# Mutating a minibinder against ribonuclease P protein component 1

The target, ribonuclease P protein component 1 from a Candidatus Woesearchaeota archaeon: MTNSIRDEFIGKEAEIVRTRNKQLLGLKGKIVDETKNSFKMLVNKRNFREFKVIMKQGNTFMIGKKLFDGNKIMKRPEDRIKLRD

The starting minibinder, 66 residues long: MNMTKDEAQEVFDEILGSDAEDFINMYDDKEIDQQAANLAEDLGLSPEKRKKLKKAVKVLKEAKNA

Folding the sequences together gives this model.
Amino acid sequence: MTNSIRDEFIGKEAEIVRTRNKQLLGLKGKIVDETKNSFKMLVNKRNFREFKVIMKQGNTFMIGKKLFDGNKIMKRPEDRIKLRD
Amino acid sequence: MNMTKDEAQEVFDEILGSDAEDFINMYDDKEIDQQAANLAEDLGLSPEKRKKLKKAVKVLKEAKNA
Repeated sequence: MTNSIRDEFIGKEAEIVRTRNKQLLGLKGKIVDETKNSFKMLVNKRNFREFKVIMKQGNTFMIGKKLFDGNKIMKRPEDRIKLRD
Repeated sequence: MNMTKDEAQEVFDEILGSDAEDFINMYDDKEIDQQAANLAEDLGLSPEKRKKLKKAVKVLKEAKNA
């Protein structure tokens, strides 16, 4: 549970609002995991839910009403938290 | 190269949990290799799985260019 408090994005709804791949534009889901280079998102489809690993590079995300350039957040969440003091 | 396009897509789903077409269409051929390597490192893939992913990437890049 302590780690979940430090994870800025985990549990939040994200939407891809700018992307190099038009098929991803507008994709919405809950961030359930994060790595240095990716988010794992739980995406609702018409009849089911699926996990998608979405690379940060090349995408811009709307998370919690804020925009995040995926190219600029390619760090592990604990590394970003260390810098915020 | 004996891996089919469908088998390569299954490798992506199994290893990366993502749609192979989303990945392949996002990046040019040079970037695809770099991004696959980045994910393999992030996920801590075994040497066997890294090799399998690299082979799948080659198959999918060839299918994209066909």

The site combined the target's strand residues T35, S38, K52, V53 and M55 with helical Q23 and L24 and the loop segments T19–N21, K36–N37 and Q57–N59. The binder faced it mainly with helix 2, helix 3 and the loop between them. All structures and binding effects described here were computed, not measured. Each design was made from the best one so far, called the parent, and compared with it.

## Design 1: D42G

D42G was predicted to impair binding severely. In the parent, D42 on helix 3 hydrogen-bonded to the target's T35 and N37 and to the backbone of K36 and N37, while packing against all of them. Glycine has no side chain to do this and also tends to destabilize helices. The variant could not be placed reliably on the target.

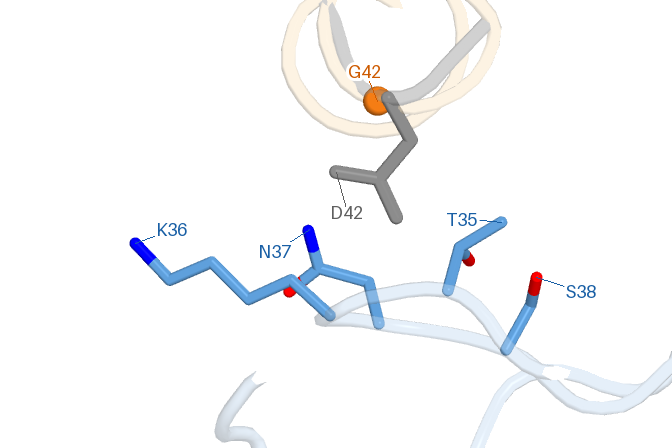
D42G overlaid on the parent's pose, with the old side chain in gray, the new residue in orange and target T35, K36, N37 and S38 in blue. Dashes in these pictures mark polar contacts in a single prediction; the text goes by what most predictions agree on, which may be fewer bonds.

## Design 2: N25Q/Y27F/D42E

With N25Q/Y27F/D42E, the modelled interaction became much weaker, and no dependable pose emerged. The binder's N25 had only grazed the target, but its Y27 had packed on target M55 and hydrogen-bonded to the backbone of Q57. Phenylalanine lacks tyrosine's hydroxyl, and glutamate moves the carboxylate at position 42 farther out. Any of these conservative changes could have contributed.

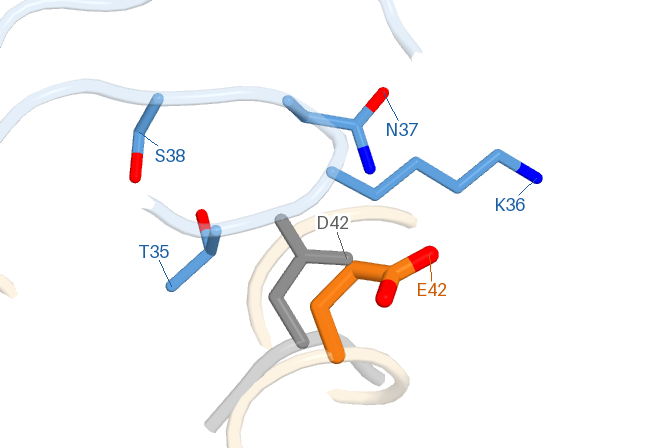
D42E overlaid on the parent's pose beside target T35, K36, N37 and S38.

## Design 3: E31W/D42G

E31W/D42G brought a large loss in predicted binding and left the docking uncertain. Tryptophan could not keep the salt bridge between E31, on helix 3, and the target's R20. Since D42G had been very damaging alone, this design revealed little about the value of that bridge.

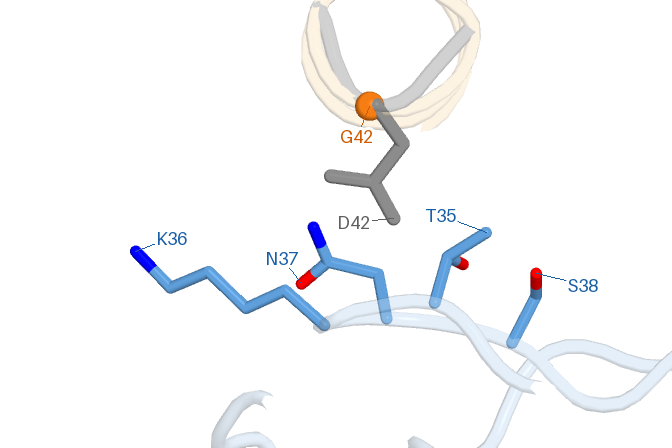
D42G overlaid on the parent's pose near target T35 through S38.

## Design 4: L39K

L39K weakened the modelled interaction. L39, on helix 3, had packed against the target's M55, and the lysine variant had no trustworthy pose. A positive charge was probably unwelcome beside this nonpolar side chain, on a target already rich in lysine and arginine.

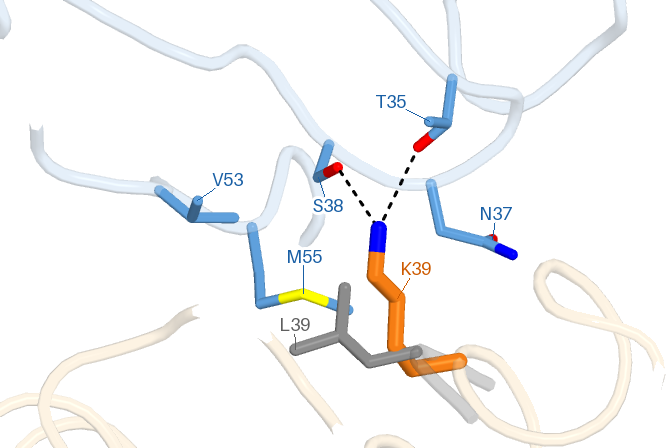
L39K with target T35, N37, S38, V53 and M55.

## Design 5: Q35A/D42Y

The pair Q35A/D42Y was predicted to impair binding greatly, with no clear binding mode remaining. The binder's Q35 had packed on target M55 and Q57 and hydrogen-bonded to Q57. Alanine cannot form that side-chain bond, while tyrosine replaced the compact carboxylate at position 42 with a bulky ring. Their effects could not be separated here.

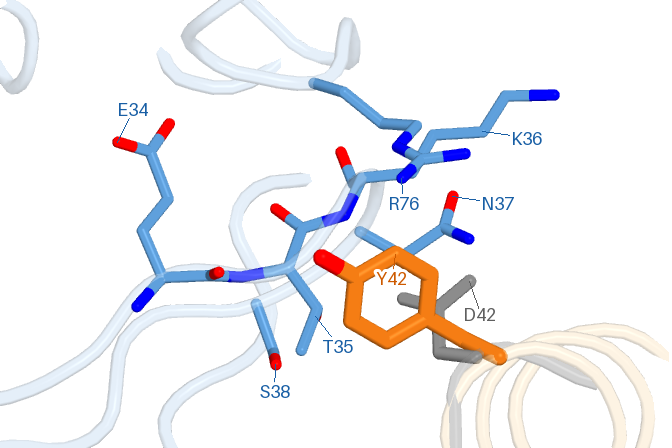
D42Y overlaid on the parent's pose among target E34 through S38 and R76.

## Design 6: N38D/L39G/D42E

For N38D/L39G/D42E, the modelled interaction was far weaker and the pose unresolved. All three positions lie on helix 3, where N38 had rested against target N37 and L39 against M55. An added charge, a missing leucine side chain and a longer acid at position 42 may have disturbed this face together.

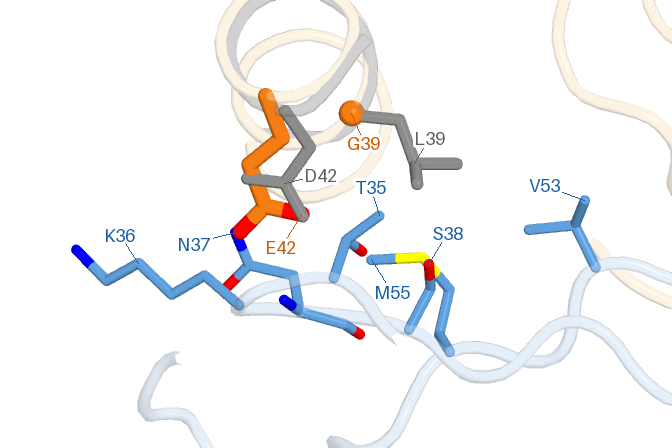
D42E and L39G overlaid on the parent's pose, with target T35 through S38, V53 and M55.

## Design 7: F23I/Q35M

F23I/Q35M impaired predicted binding. The binder's F23, on helix 2, and Q35 had both packed on target M55. The replacements were hydrophobic, yet the model found no convincing arrangement. Methionine lacks the amide that had bonded to target Q57, and β-branched isoleucine is shaped differently from phenylalanine, so either might have been responsible.

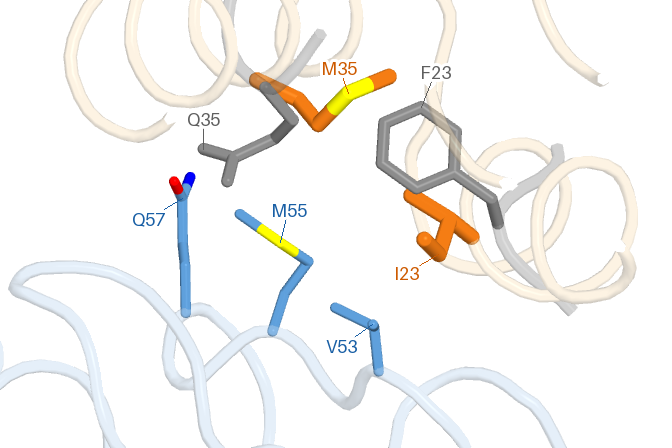
Q35M and F23I with target V53, M55 and Q57.

## Design 8: L16W/S18D/M26R

Combining L16W/S18D/M26R made the modelled interaction much weaker. The binder's L16 and S18 had only brushed target V53, whereas M26 on helix 2 had packed among R20, N21, L24 and N59. Arginine near the target's R20, or aspartate near nonpolar V53, could have been unfavorable, as could tryptophan's bulk. Without a reliable pose, the cause stayed open.

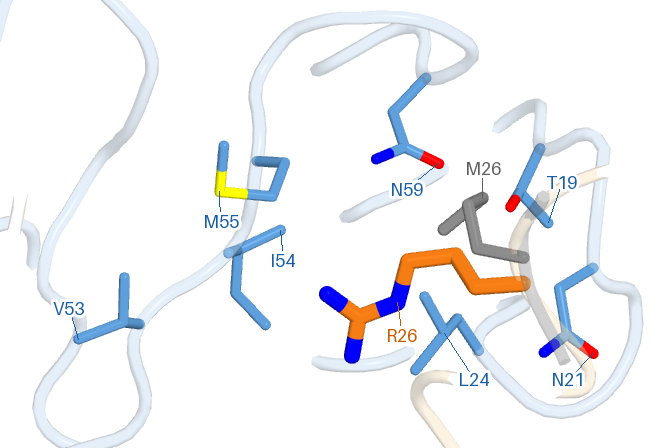
M26R with surrounding target residues, including T19, N21, L24 and N59.

## Design 9: F23K/Y27F/L39F

F23K/Y27F/L39F was predicted to impair binding sharply, and its placement was uncertain. Each original residue had packed on the target's M55. The mutations brought a charge to this cluster, removed the tyrosine hydroxyl and enlarged position 39, plausibly spoiling both its chemistry and its fit.

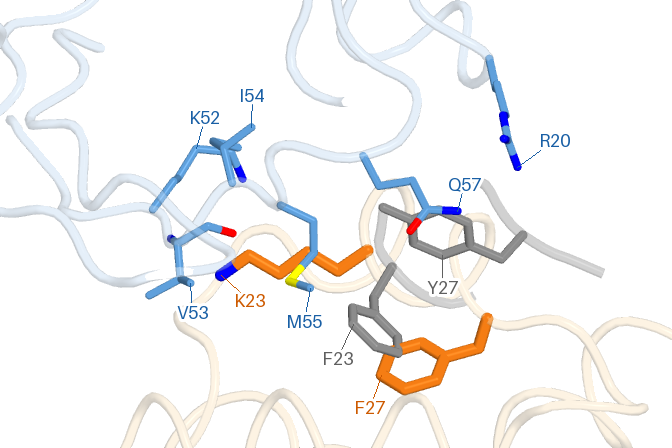
Y27F and F23K overlaid on the parent's pose, with target R20, K52 through M55 and Q57.

## Design 10: E21M/L39Q

E21M/L39Q left predicted binding essentially unchanged. The binder's position 21 made only glancing contact with target N21 before and after. Q39 kept leucine's packing on target M55 and added a hydrogen bond to S38. Position 39 thus appeared to tolerate a neutral polar side chain better than lysine, although the new bond brought no evident gain. The starting design remained the parent.

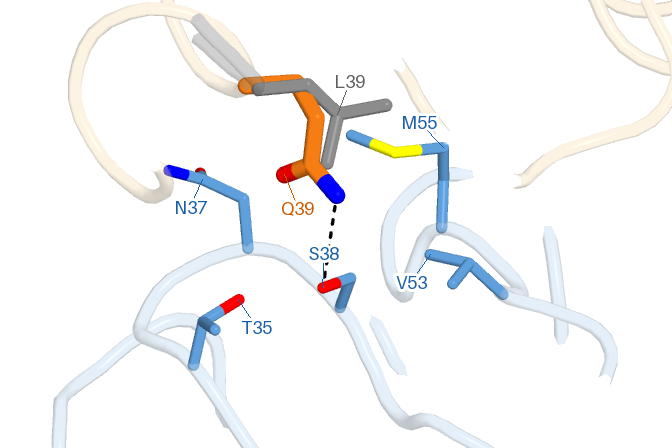
L39Q with target T35, N37, S38, V53 and M55.

## Design 11: E14F/S18M/F23M

With E14F/S18M/F23M, the modelled interaction grew stronger. In the loop before helix 2, S18 had scarcely reached target V53, but M18 packed on both V53 and M55. M23 retained phenylalanine's contact with M55, and the binder's Y27 gained packing on target Q57. Position 14 made no lasting contact in either form. Fuller coverage of the nonpolar strand surface was a likely explanation, though no mutation was tested alone. This design became the parent.

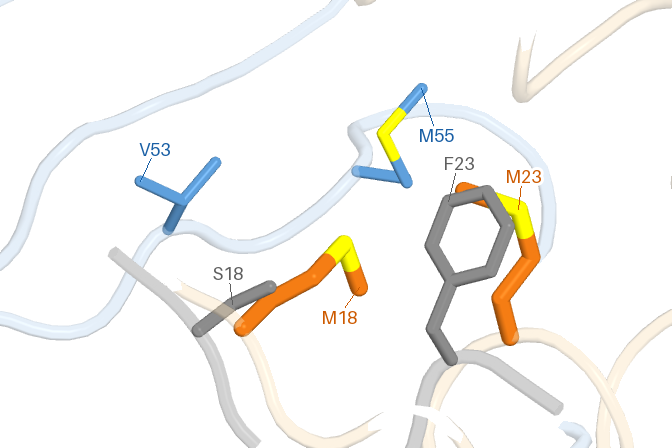
S18M and F23M with target V53 and M55.

## Design 12: M26Q

M26Q was predicted to improve binding. In the current parent, M26 packed on the target's N21 and N59. Glutamine kept the contact with N21 and formed a hydrogen bond to N59. Similar in length to methionine but tipped with an amide, it probably suited these polar neighbors better. The mutation was carried forward.

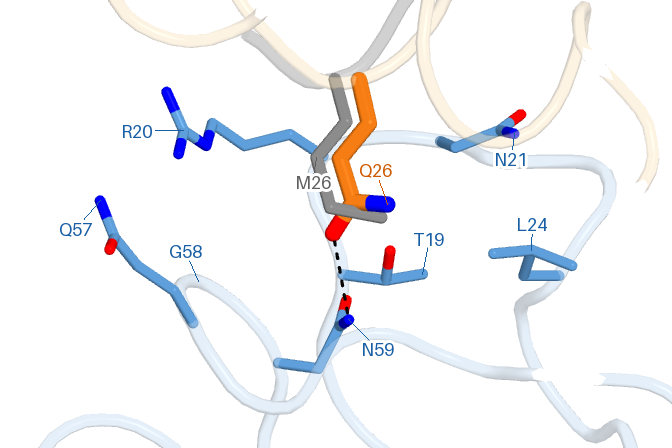
M26Q with nearby target residues, including R20, N21, L24 and N59.

## Design 13: M23F/Y27I

M23F/Y27I greatly weakened the modelled interaction and gave no credible pose. The binder's M23 had packed on target M55, while Y27 had packed on R20 and M55 and bonded to the Q57 backbone. Phenylalanine at position 23 had been compatible with the starting complex, so suspicion fell mainly on losing tyrosine's ring and hydroxyl. However, F23 might also have fitted poorly with the mutations adopted since.

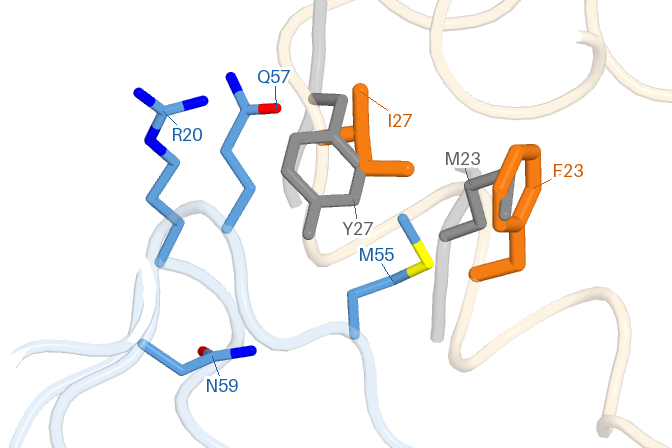
Y27I and M23F with target R20, M55, Q57 and N59.

## Design 14: D42Y

D42Y, now on its own, caused a large drop in predicted binding. The parent's aspartate still hydrogen-bonded to target T35 and N37, including the N37 backbone, whereas the variant could not be docked with any certainty. Tyrosine can form hydrogen bonds, but its uncharged hydroxyl, at the far end of a ring, probably could not replace a short carboxylate.

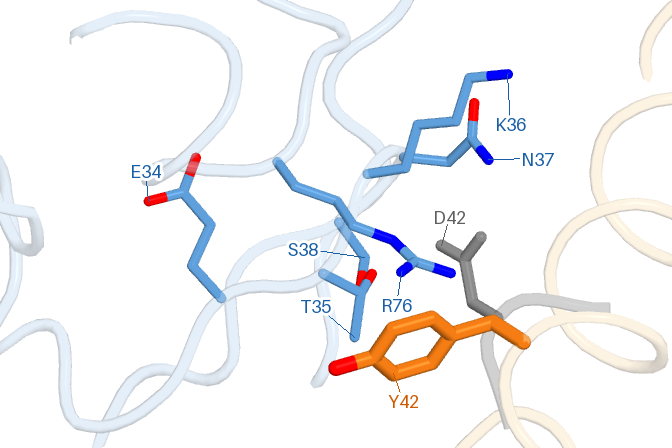
D42Y overlaid on the parent's pose near target E34 through S38 and R76.

## Design 15: T4S/I15L

The mutations T4S/I15L were predicted to improve binding. Neither position 4, near the binder's N-terminus, nor position 15, in helix 1, touched the target consistently before or after, so contacts did not explain the gain. Leucine favors helices more than isoleucine does, making an indirect effect on the fold conceivable. Both mutations passed into the new parent.

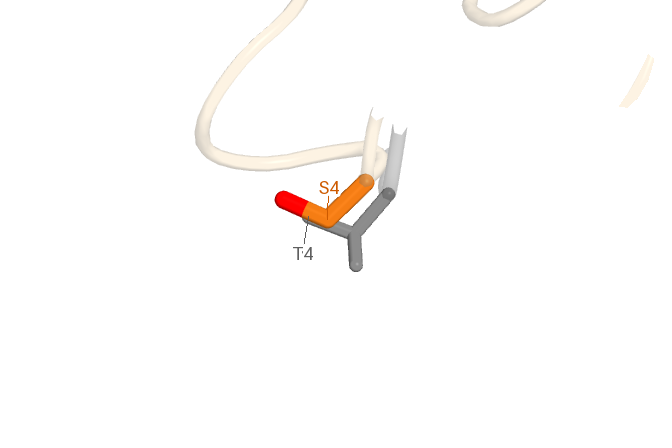
T4S, with no target residue close enough to be drawn.

## Design 16: D42E

D42E alone made the modelled interaction weaker. Glutamate kept the hydrogen bonds to target T35 and N37, including the backbone bond, but lost the packing on K36. Elsewhere, the binder's N25 gained a hydrogen bond to target Q23. The smaller penalty than with glycine or tyrosine suggested that the carboxylate mattered, and that aspartate's shorter reach fitted best. The parent kept D42.

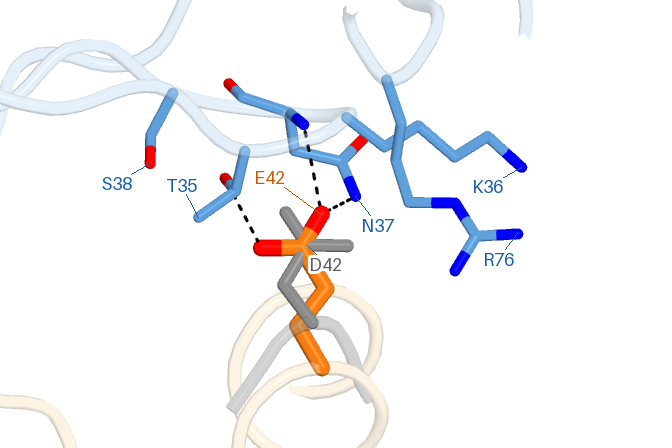
D42E with target T35 through S38 and R76.

## Design 17: Q9I/E41D

Q9I/E41D strengthened the modelled interaction. Neither position, in helices 1 and 3 respectively, made persistent contact with the target before or after. Elsewhere, binder D19 gained a salt bridge to target K52 and binder N25 a hydrogen bond to target Q23, while M23 lost its packing on target M55. A small repositioning may have been involved, but the contacts did not show how either mutation acted. Both were retained.

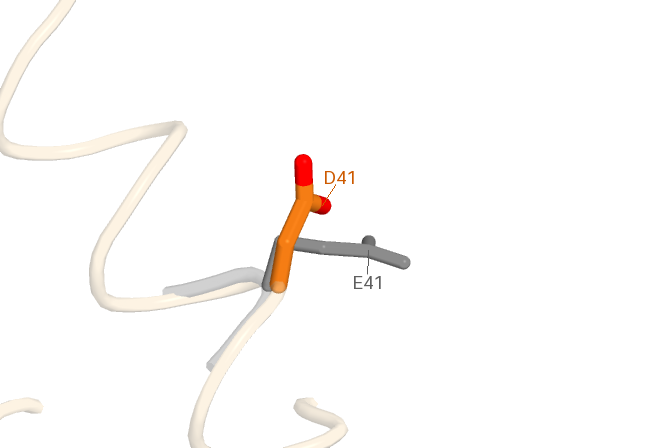
E41D, with no target residue near enough to be shown.

## The resulting binder

Design 17 was the best overall, with a confidently modelled interface and predicted binding far stronger than at the start. It carried T4S/Q9I/E14F/I15L/S18M/F23M/M26Q/E41D.

Final sequence: MNMSKDEAIEVFDFLLGMDAEDMINQYDDKEIDQQAANLADDLGLSPEKRKKLKKAVKVLKEAKNA

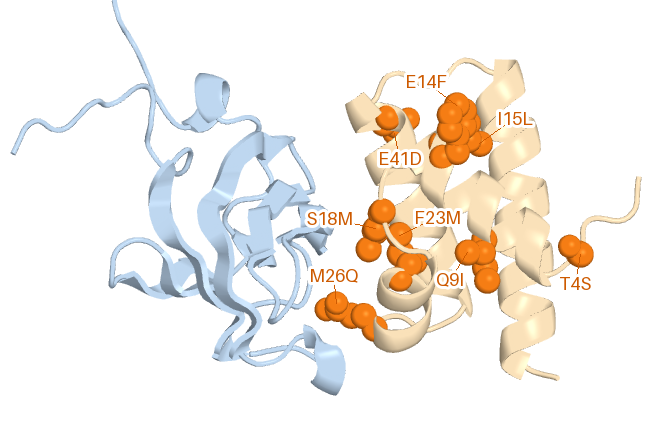
The final complex, with the target in pale blue, the binder in pale orange and side chains that differ from the start as orange spheres.

## What the target wants from a binder

The predictions most clearly favored aspartate at binder position 42, hydrogen-bonded to target T35 and N37, with binder N38 packing alongside. Glycine and tyrosine there were very costly, and even glutamate fell short.

Around target V53 and M55, they favored uncharged packing: methionine at binder position 18, tyrosine at 27, glutamine at 35 and leucine at 39, where glutamine was also tolerated. Y27 and Q35 additionally hydrogen-bonded to target Q57. Every design replacing either fared worse, although always alongside other mutations.

At the polar rim, the models preferred glutamine to methionine at binder position 26, facing target N21 and N59. The final complex also paired binder D19 and D22 with target K52, binder E31 with target R20, and binder N25 with target Q23, though none of these pairings was tested in isolation.

The changes to avoid, on these predictions, were replacing D42, putting lysine at position 39 and, less certainly, removing the hydrogen-bonding groups of Y27 and Q35. Positions away from the interface were also worth varying, since conservative and other mutations there improved predicted binding without touching the target.